User: The target is an acyl-CoA thioesterase from Alphaproteobacteria. How does the starting minibinder sit on it?

Target sequence: MTSRTDFAFLFPLRVRWAECDGQGIVFNANYFAFYDHAIWEWTRALGYRTWETAPQFVTAHAECDFKAPARFDDELLIGVRVARFGTKSMEVRTAVFRGEETLNIGKLNYVYVSAGTVEPAAIPADLIDRVTAFERVKPERK

Starting binder: MKRYIELEVKKEGEEKESYRIPVDPLSENPSLGEVAEVLKEKYPEVFKNPFHTISLTFDRDFDIKD

Computed backbone of the complex, before any changes:
Amino acid sequence: MTSRTDFAFLFPLRVRWAECDGQGIVFNANYFAFYDHAIWEWTRALGYRTWETAPQFVTAHAECDFKAPARFDDELLIGVRVARFGTKSMEVRTAVFRGEETLNIGKLNYVYVSAGTVEPAAIPADLIDRVTAFERVKPERK
Amino acid sequence: MKRYIELEVKKEGEEKESYRIPVDPLSENPSLGEVAEVLKEKYPEVFKNPFHTISLTFDRDFDIKD
């Protein structure tokens, strides 16, 4: 069960028409784009200022469980937190809220890669420490 | 071997559907935003409401388990 209070980081986003179908309902695929944007903003909140200096990950799996639609002009909060670290992998949990209503829940599996490559590498300990200090619900270790 | 993203969609009251999306060679590590654009172009009916779980599995040549 995902609660809004689990997230130290909540990114505000206002739904724009470009993200909606002709009926003003957000295309479900666009929630992945919302996650992507919010995850970058979470990365900035950790203190990483540029894409070139931020830790690099590749996506192994992304999943979204849709509870209710978002609509044009909705004011959303997008929660991002790391639920679990492995040696090379990071499980990110996301959720989209409208007020107290949970609209969807995401589960994203990332693999850390060396800068400028797609070769898997062990997640730096200082990154794990920084994330752990930031999160309200502390990440599990594998 | 061709690389792909496996898309699985489960809509309420319906059977699970599976699709394979070929990975563009120029986008070997696509962002979720890039994937979202492809999904909207190629599978617009799949992403109309409602409800459902959608999962994307990226076919990679390396061991991602710890």

Reply: The structures and binding outcomes here are all computed, not measured. The binder's third strand pairs with a target strand, making backbone hydrogen bonds to target Ala60, Ala62, Cys64 and Phe66. Binder Leu32, from the helix, joins Ile54 and Leu56 against target Phe32. At the binder's tail, Asp66 hydrogen-bonds to target Thr87, Lys88 and Ser89.

User: The first round makes two binder mutations, Gly33Thr and Phe47Tyr. What happens?

Reply: Predicted binding is about the same. Binder Thr33 hydrogen-bonds to target Asp36, and Tyr47 shifts its packing from target Asn28 to Phe27. Binder Lys40 loses target Asn30, so gains and losses may cancel. The starting design remains the current lead.

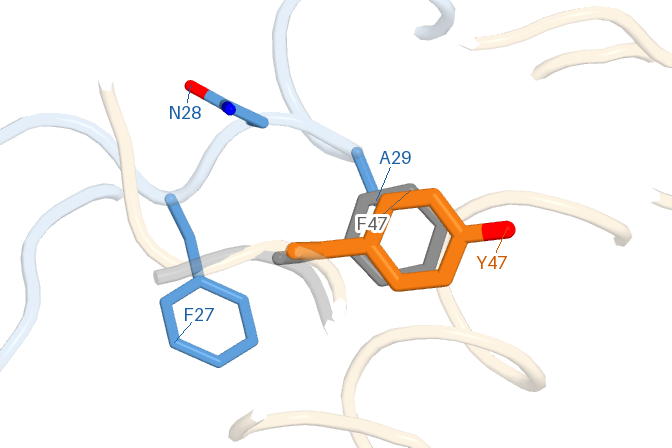
Phe47Tyr beside target Phe27, Asn28 and Ala29, with the old side chain gray, the new one orange and target residues blue. Here and below, any dashes link polar atoms that lie close in one sampled model; the text goes by what most predictions agree on, which may be fewer bonds.

User: What about Ile64Val, in the binder's tail?

Reply: The prediction hardly moves. The smaller valine keeps target Val111 and also touches Ala60, so either branched side chain seems to serve. The current lead stays.

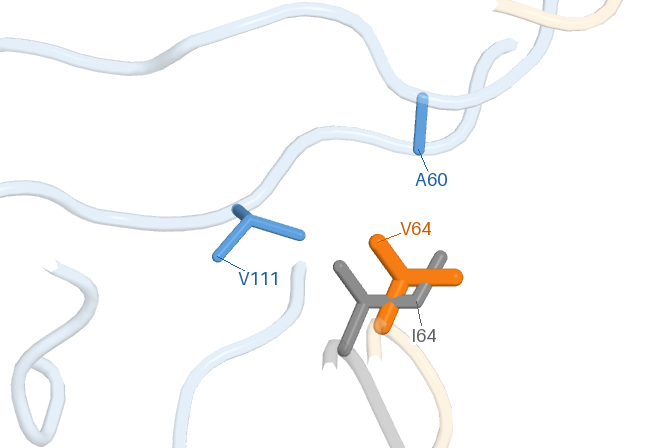
Ile64Val with target Ala60 and Val111.

User: And Gly33Ser alone, in the helix?

Reply: It comes out level in the prediction and is not kept. Glycine only grazes target Ala33 and Asp36, while serine hydrogen-bonds to Asp36. Such a bond may simply replace one with water.

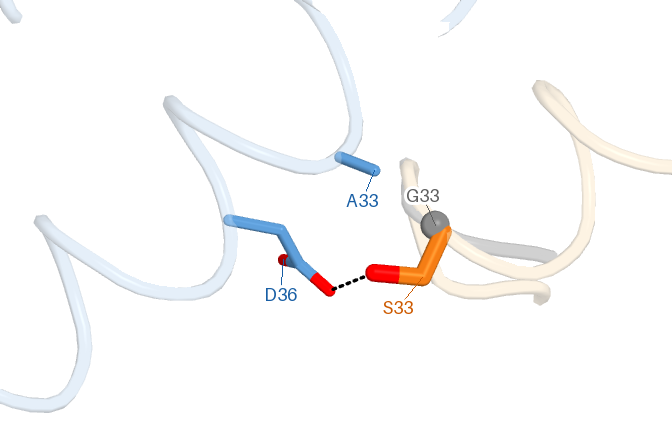
Gly33Ser with target Ala33 and Asp36.

User: How do Ala36Gly and Leu56Asp fare together?

Reply: The pair is predicted to bind far more weakly, with no reliable placement on the target, and is dropped. Aspartate puts a charge where leucine lay against target Phe32 and Ala62, and glycine may loosen the binder's helix. Either could contribute.

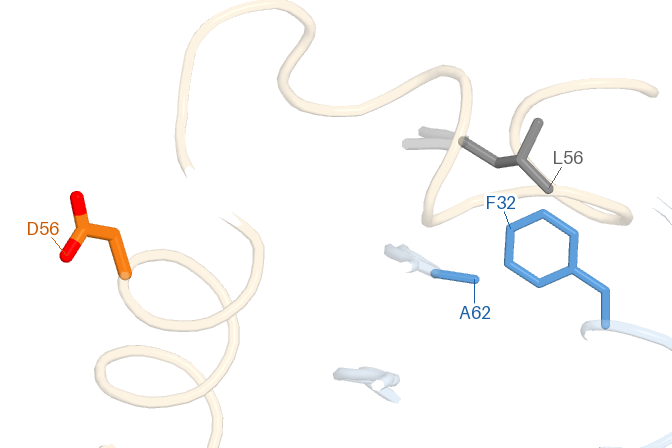
Leu56Asp laid onto the earlier design's pose, with target Phe32 and Ala62.

User: What does Phe51Leu do, just before the binder's third strand?

Reply: The modelled interface is about as good as before, so the current lead stands. Leucine keeps target Phe66 and adds Asn28, though binder Phe47 loses its backbone bond to that asparagine. An aromatic ring appears unnecessary here.

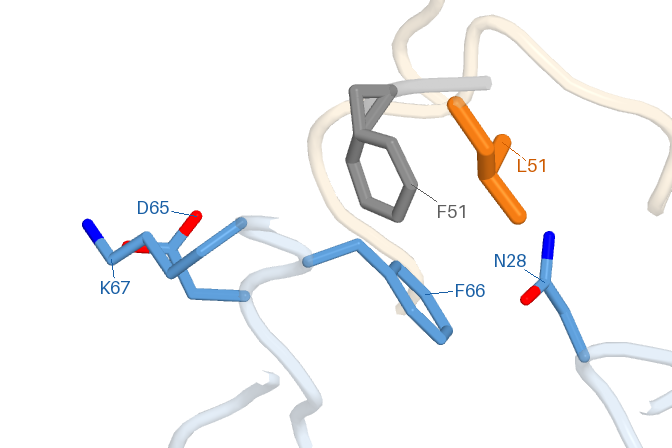
Phe51Leu with target Asn28, Asp65, Phe66 and Lys67.

User: Suppose that strand takes Leu56Val, Thr57Glu and Phe58Leu.

Reply: The modelled interface deteriorates, and the mutations are discarded. Strand pairing survives, and binder Glu57 still bonds to target His61. However, Val56 lacks leucine's backbone bond to that histidine, and Leu58 no longer packs against target Ala60. Smaller side chains may fit less snugly, but no single mutation can be blamed.

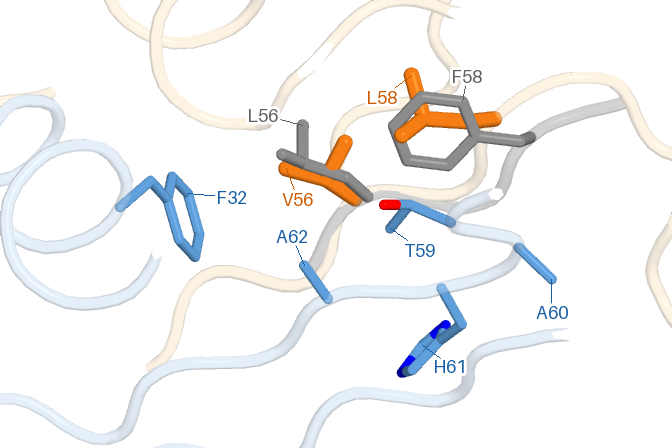
Leu56Val and Phe58Leu with target Phe32 and Thr59 through Ala62.

User: And Leu56Gln by itself?

Reply: It is predicted to impair binding and is set aside. No trustworthy pose emerges, so its contacts are unknown. A polar amide is probably a poor substitute for leucine against target Phe32 and Ala62.

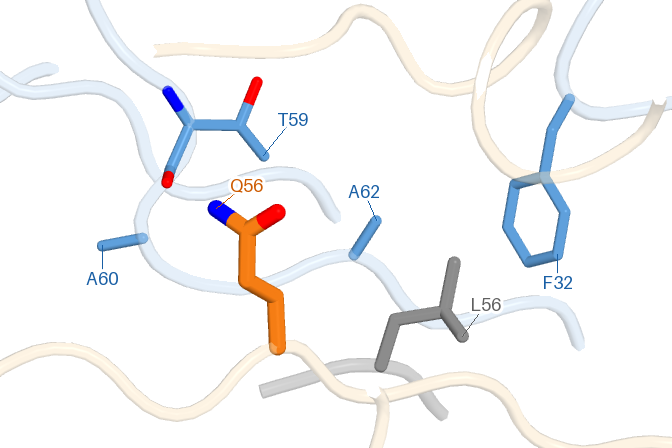
Leu56Gln laid onto the earlier design's pose, with target Phe32, Thr59, Ala60 and Ala62.

User: What about Leu56Ala with Arg60Lys?

Reply: This pair comes out behind in the prediction and is not kept. Binder Ala56 retains the backbone bonds but no longer packs against target Phe32 or Ala62. Lys60 gives up arginine's contacts with target Val58 and Thr59. Both losses could matter.

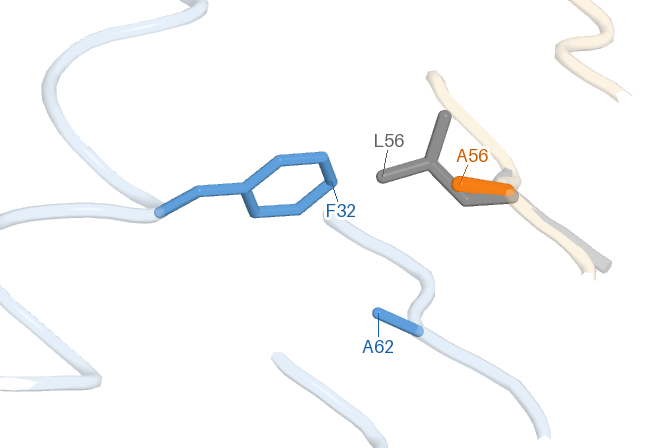
Leu56Ala with target Phe32 and Ala62.

User: This round combines Asn29Ser, Phe51Asn and Phe58Glu.

Reply: Predicted binding is weaker, with no dependable pose, so the current lead holds. The original residues lay against target Val58, Phe66, and Thr59 and Ala60, respectively. Replacing both rings with polar groups plausibly removes useful nonpolar surface.

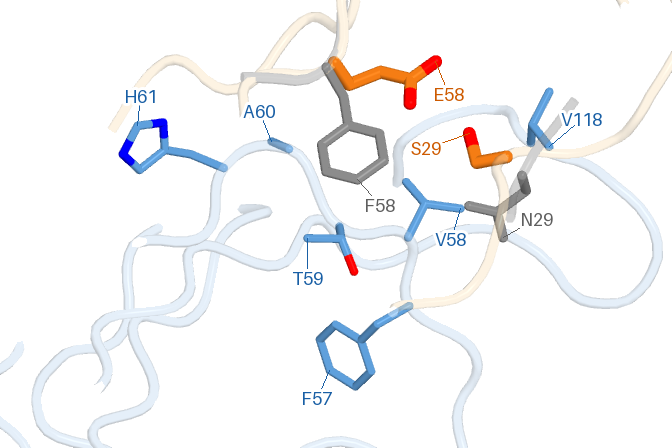
Phe58Glu and Asn29Ser with target Phe57 through His61 and Val118.

User: How about Phe51Val with His52Lys?

Reply: The design is predicted to bind much more tightly and becomes the current lead. Binder Val51 keeps target Phe66 and adds Asn28, while Lys52 preserves the backbone bond to Phe66. Binder Leu32 now reaches target Ala62, and Ile54 reaches Asn28, suggesting closer seating. Leucine at 51 made similar contacts without a gain, so the explanation is incomplete and the credit stays with the pair.

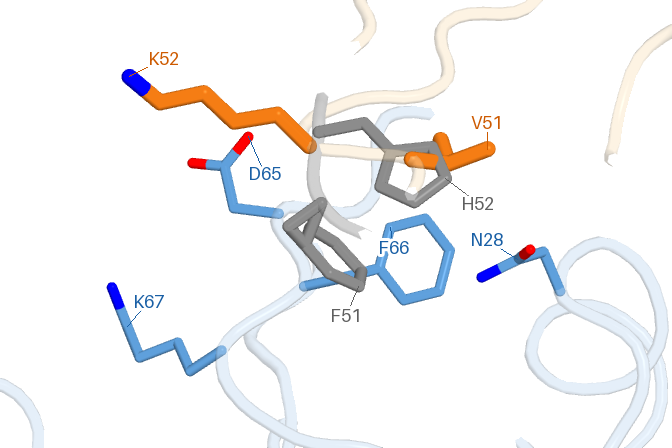
Phe51Val and His52Lys with target Asn28, Asp65, Phe66 and Lys67.

User: On that design, what do Pro25Leu, Phe47Leu and Arg60Tyr do?

Reply: The modelled interface improves, and all three join the current lead. Binder Tyr60 keeps arginine's bond to the target Thr59 backbone and adds packing on Val58 and Thr59, as suits a flat ring. Leu47 stays against target Phe27, and both its backbone and binder Asn49 now bond to target Asn28. Position 25 has no lasting target contact either way. Their separate contributions are unknown.

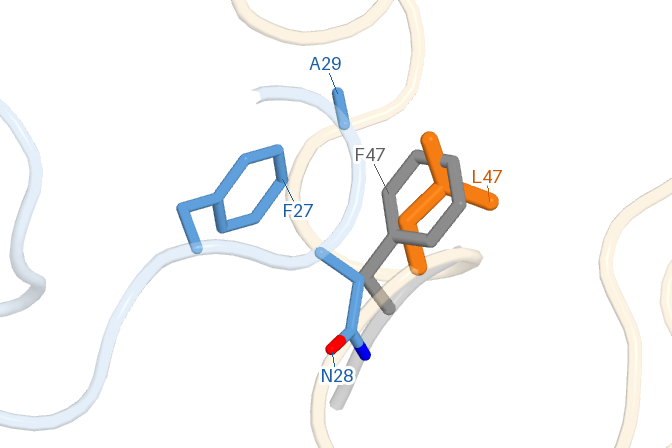
Phe47Leu with target Phe27, Asn28 and Ala29.

User: What about Ser55Ile, within the paired strand?

Reply: Predicted binding is essentially unchanged, and serine stays. Isoleucine rests on target Glu63, which serine only brushes, but binder Leu56 and Thr57 lose hydrogen bonds to target His61. It looks like an even trade.

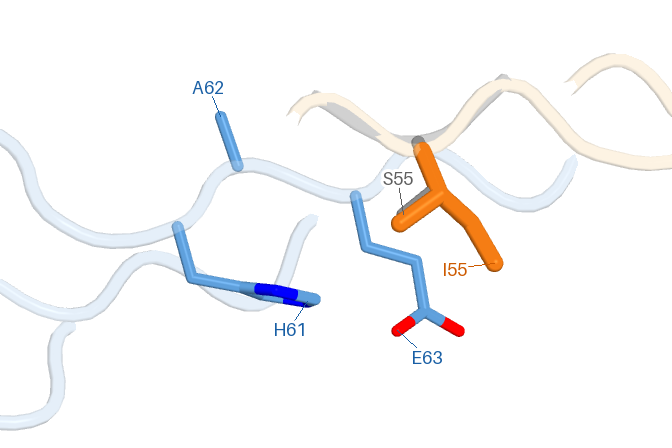
Ser55Ile with target His61, Ala62 and Glu63.

User: And Asn29Ile with Ile54Phe?

Reply: They are predicted to impair binding and are dropped. Binder Ile29 reaches target Val118 but loses asparagine's bond to the Phe57 backbone. Phe54 keeps target Phe32 while trading Phe66 for Asn28 and Cys64, and binder Leu56 slips off target Ala62. The ring may be too bulky there.

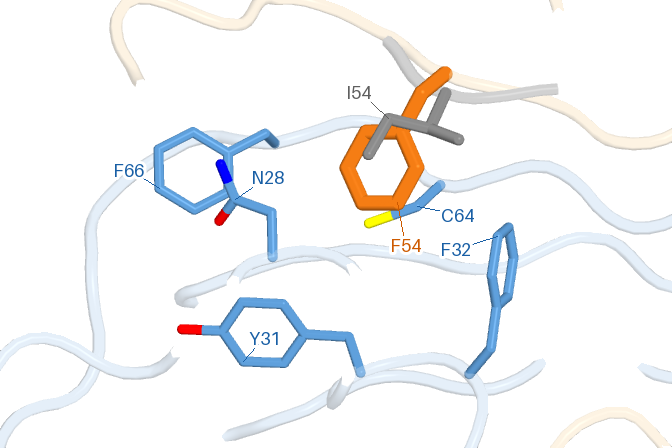
Ile54Phe with target Asn28, Tyr31, Phe32, Cys64 and Phe66.

User: What follows from Ser31Asn and Val51Asp?

Reply: The modelled interface deteriorates sharply, so neither is kept. Binder position 31 only skims target Asp36 before and after. Asp51 nearly loses target Phe66, and a charge beside that ring is the likelier cause, though it is not isolated.

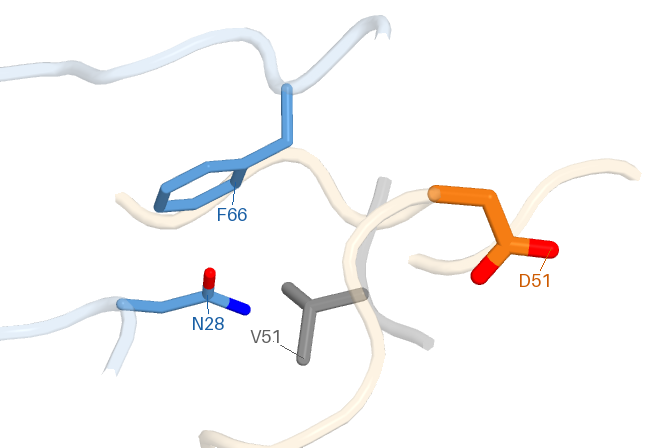
Val51Asp with target Asn28 and Phe66.

User: What about Lys2Ile, near the binder's N terminus?

Reply: It comes out ahead in the prediction and joins the current lead. Neither residue has a steady contact with the target, so direct contacts do not explain the gain. Elsewhere, binder Ala36 meets target Ala33 and binder Thr53 bonds to target Asp65, hinting at an indirect effect.

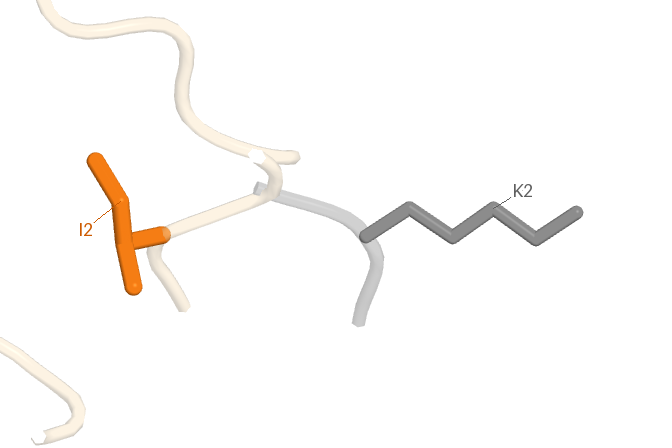
Lys2Ile with the old binder laid onto the new pose and no target residue close enough to draw.

User: This round brings Leu32Tyr, Gly33Val and Asp66Asn.

Reply: The variant is predicted to bind far more weakly and is discarded. Binder Tyr32 adds hydrogen bonds to target Thr59 and Tyr110, but Val33 loses glycine's backbone bond to target Asp36. Asn66 forfeits aspartate's bonds to target Thr87, Lys88 and Ser89, a loop that probably prefers a carboxylate. Crowding by the larger helix residues could also contribute.

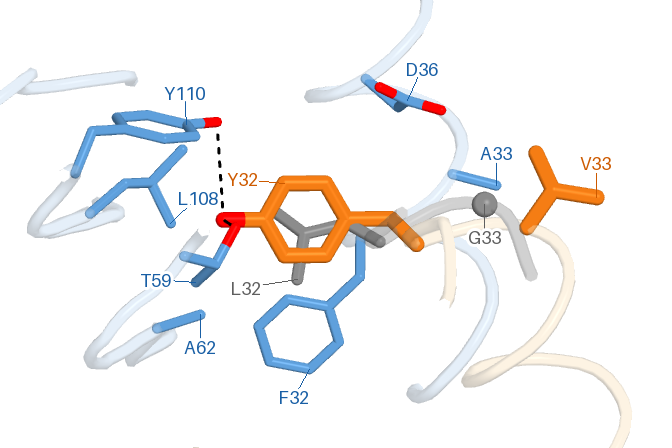
Leu32Tyr and Gly33Val with target Phe32, Ala33, Asp36, Thr59, Ala62, Leu108 and Tyr110.

User: How do Pro30Ala and Val51Ser compare?

Reply: They fall behind the current lead in the prediction and are left out. Binder Ala30 loses proline's faint contact with target Thr59. Ser51 still touches target Phe66 but offers less nonpolar surface, and binder Lys52 now sits near target Lys67, where like charges may repel.

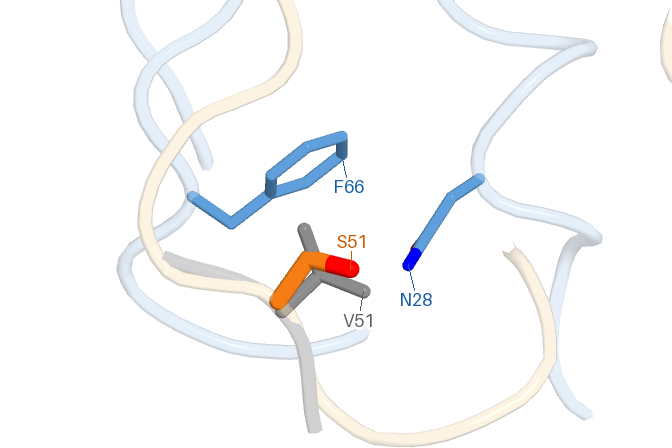
Val51Ser with target Asn28 and Phe66.

User: What about Gly33Lys, Leu56Ile and Phe58Asn?

Reply: Together they are predicted to impair binding severely, and the current lead stays. Binder Lys33 loses the backbone bond to target Asp36, and Ile56 stops packing against target Ala62. Asn58 keeps its neighbours and adds a bond to the target Thr59 backbone, but lacks the broad ring. Poorer nonpolar fit is a plausible cause.

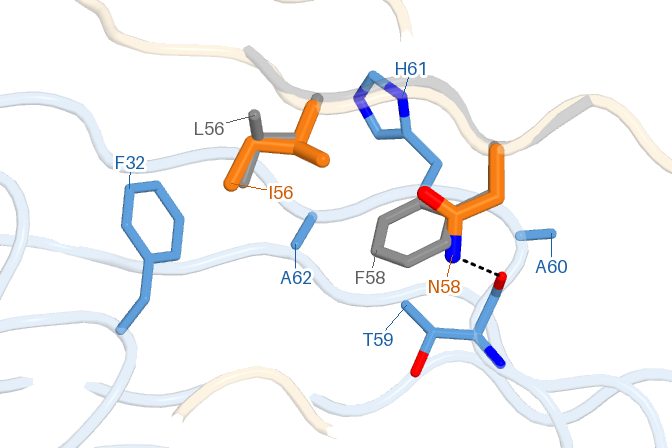
Leu56Ile and Phe58Asn with target Phe32 and Thr59 through Ala62.

User: And Ala36Val with Val51Asp?

Reply: Predicted binding weakens, and the pair is dropped. Binder Val36 extends its packing from target Ala33 to Ala29 and Phe32, but binder Leu32 loses target Leu108. Asp51 touches target Phe66 and bonds to Asn28, while binder Leu47 loses its own bond there. Extra bulk and misplaced charge are both possible causes.

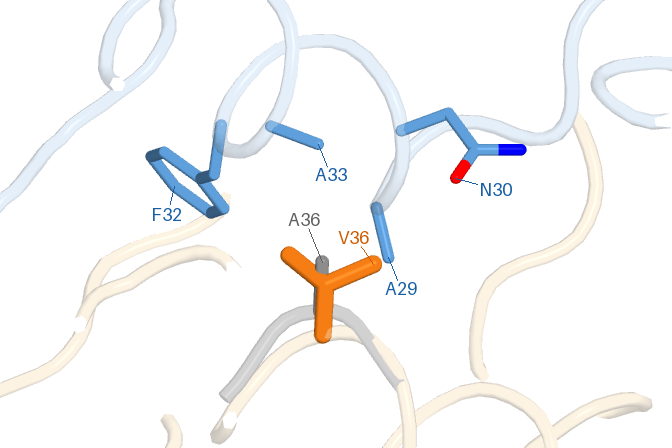
Ala36Val with target Ala29, Asn30, Phe32 and Ala33.

User: Which design is best overall, and what does this target want?

Reply: The best carries Lys2Ile, Pro25Leu, Phe47Leu, Phe51Val, His52Lys and Arg60Tyr. It has a confidently modelled interface and is predicted to bind much more tightly than the start.

Final binder: MIRYIELEVKKEGEEKESYRIPVDLLSENPSLGEVAEVLKEKYPEVLKNPVKTISLTFDYDFDIKD

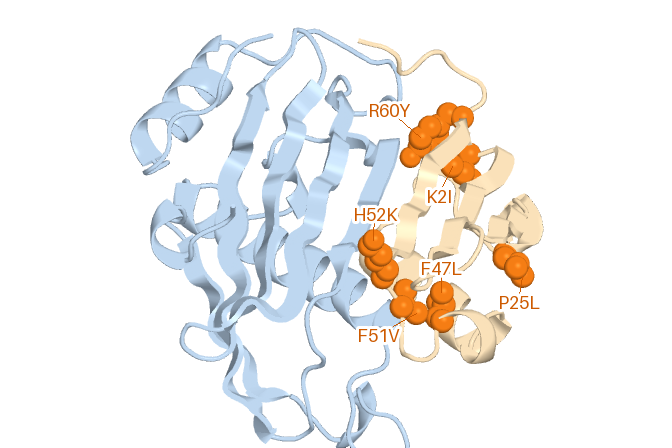
The whole final complex, with the target pale blue, the binder pale orange and side chains that differ from the start as orange spheres.

The predictions favor a binder strand paired with target residues 60 to 66, backed by well-fitting nonpolar side chains. Binder Leu56, against target Phe32 and Ala62, has the clearest support: every variant replacing it falls behind, although only glutamine is tried alone. Binder Leu32, Ile54 and Phe58 extend that packing and appear worth keeping.

Beside target Phe66, the predictions favor a nonpolar residue at binder position 51, best as valine paired with Lys52. They also favor the combination that puts Leu47 against target Phe27 and Tyr60 over target Val58 and Thr59. Binder Asp66 seems suited to the target loop around Lys88, and Ile2 helps without direct contact.

They weigh against polar or charged residues at binder positions 51, 56 and 58 and, more tentatively, extra bulk at 32, 36 and 54, though most of that evidence comes from combined mutations. Serine at 33, isoleucine at 55 and valine at 64 are tolerated, but their added contacts bring no predicted gain.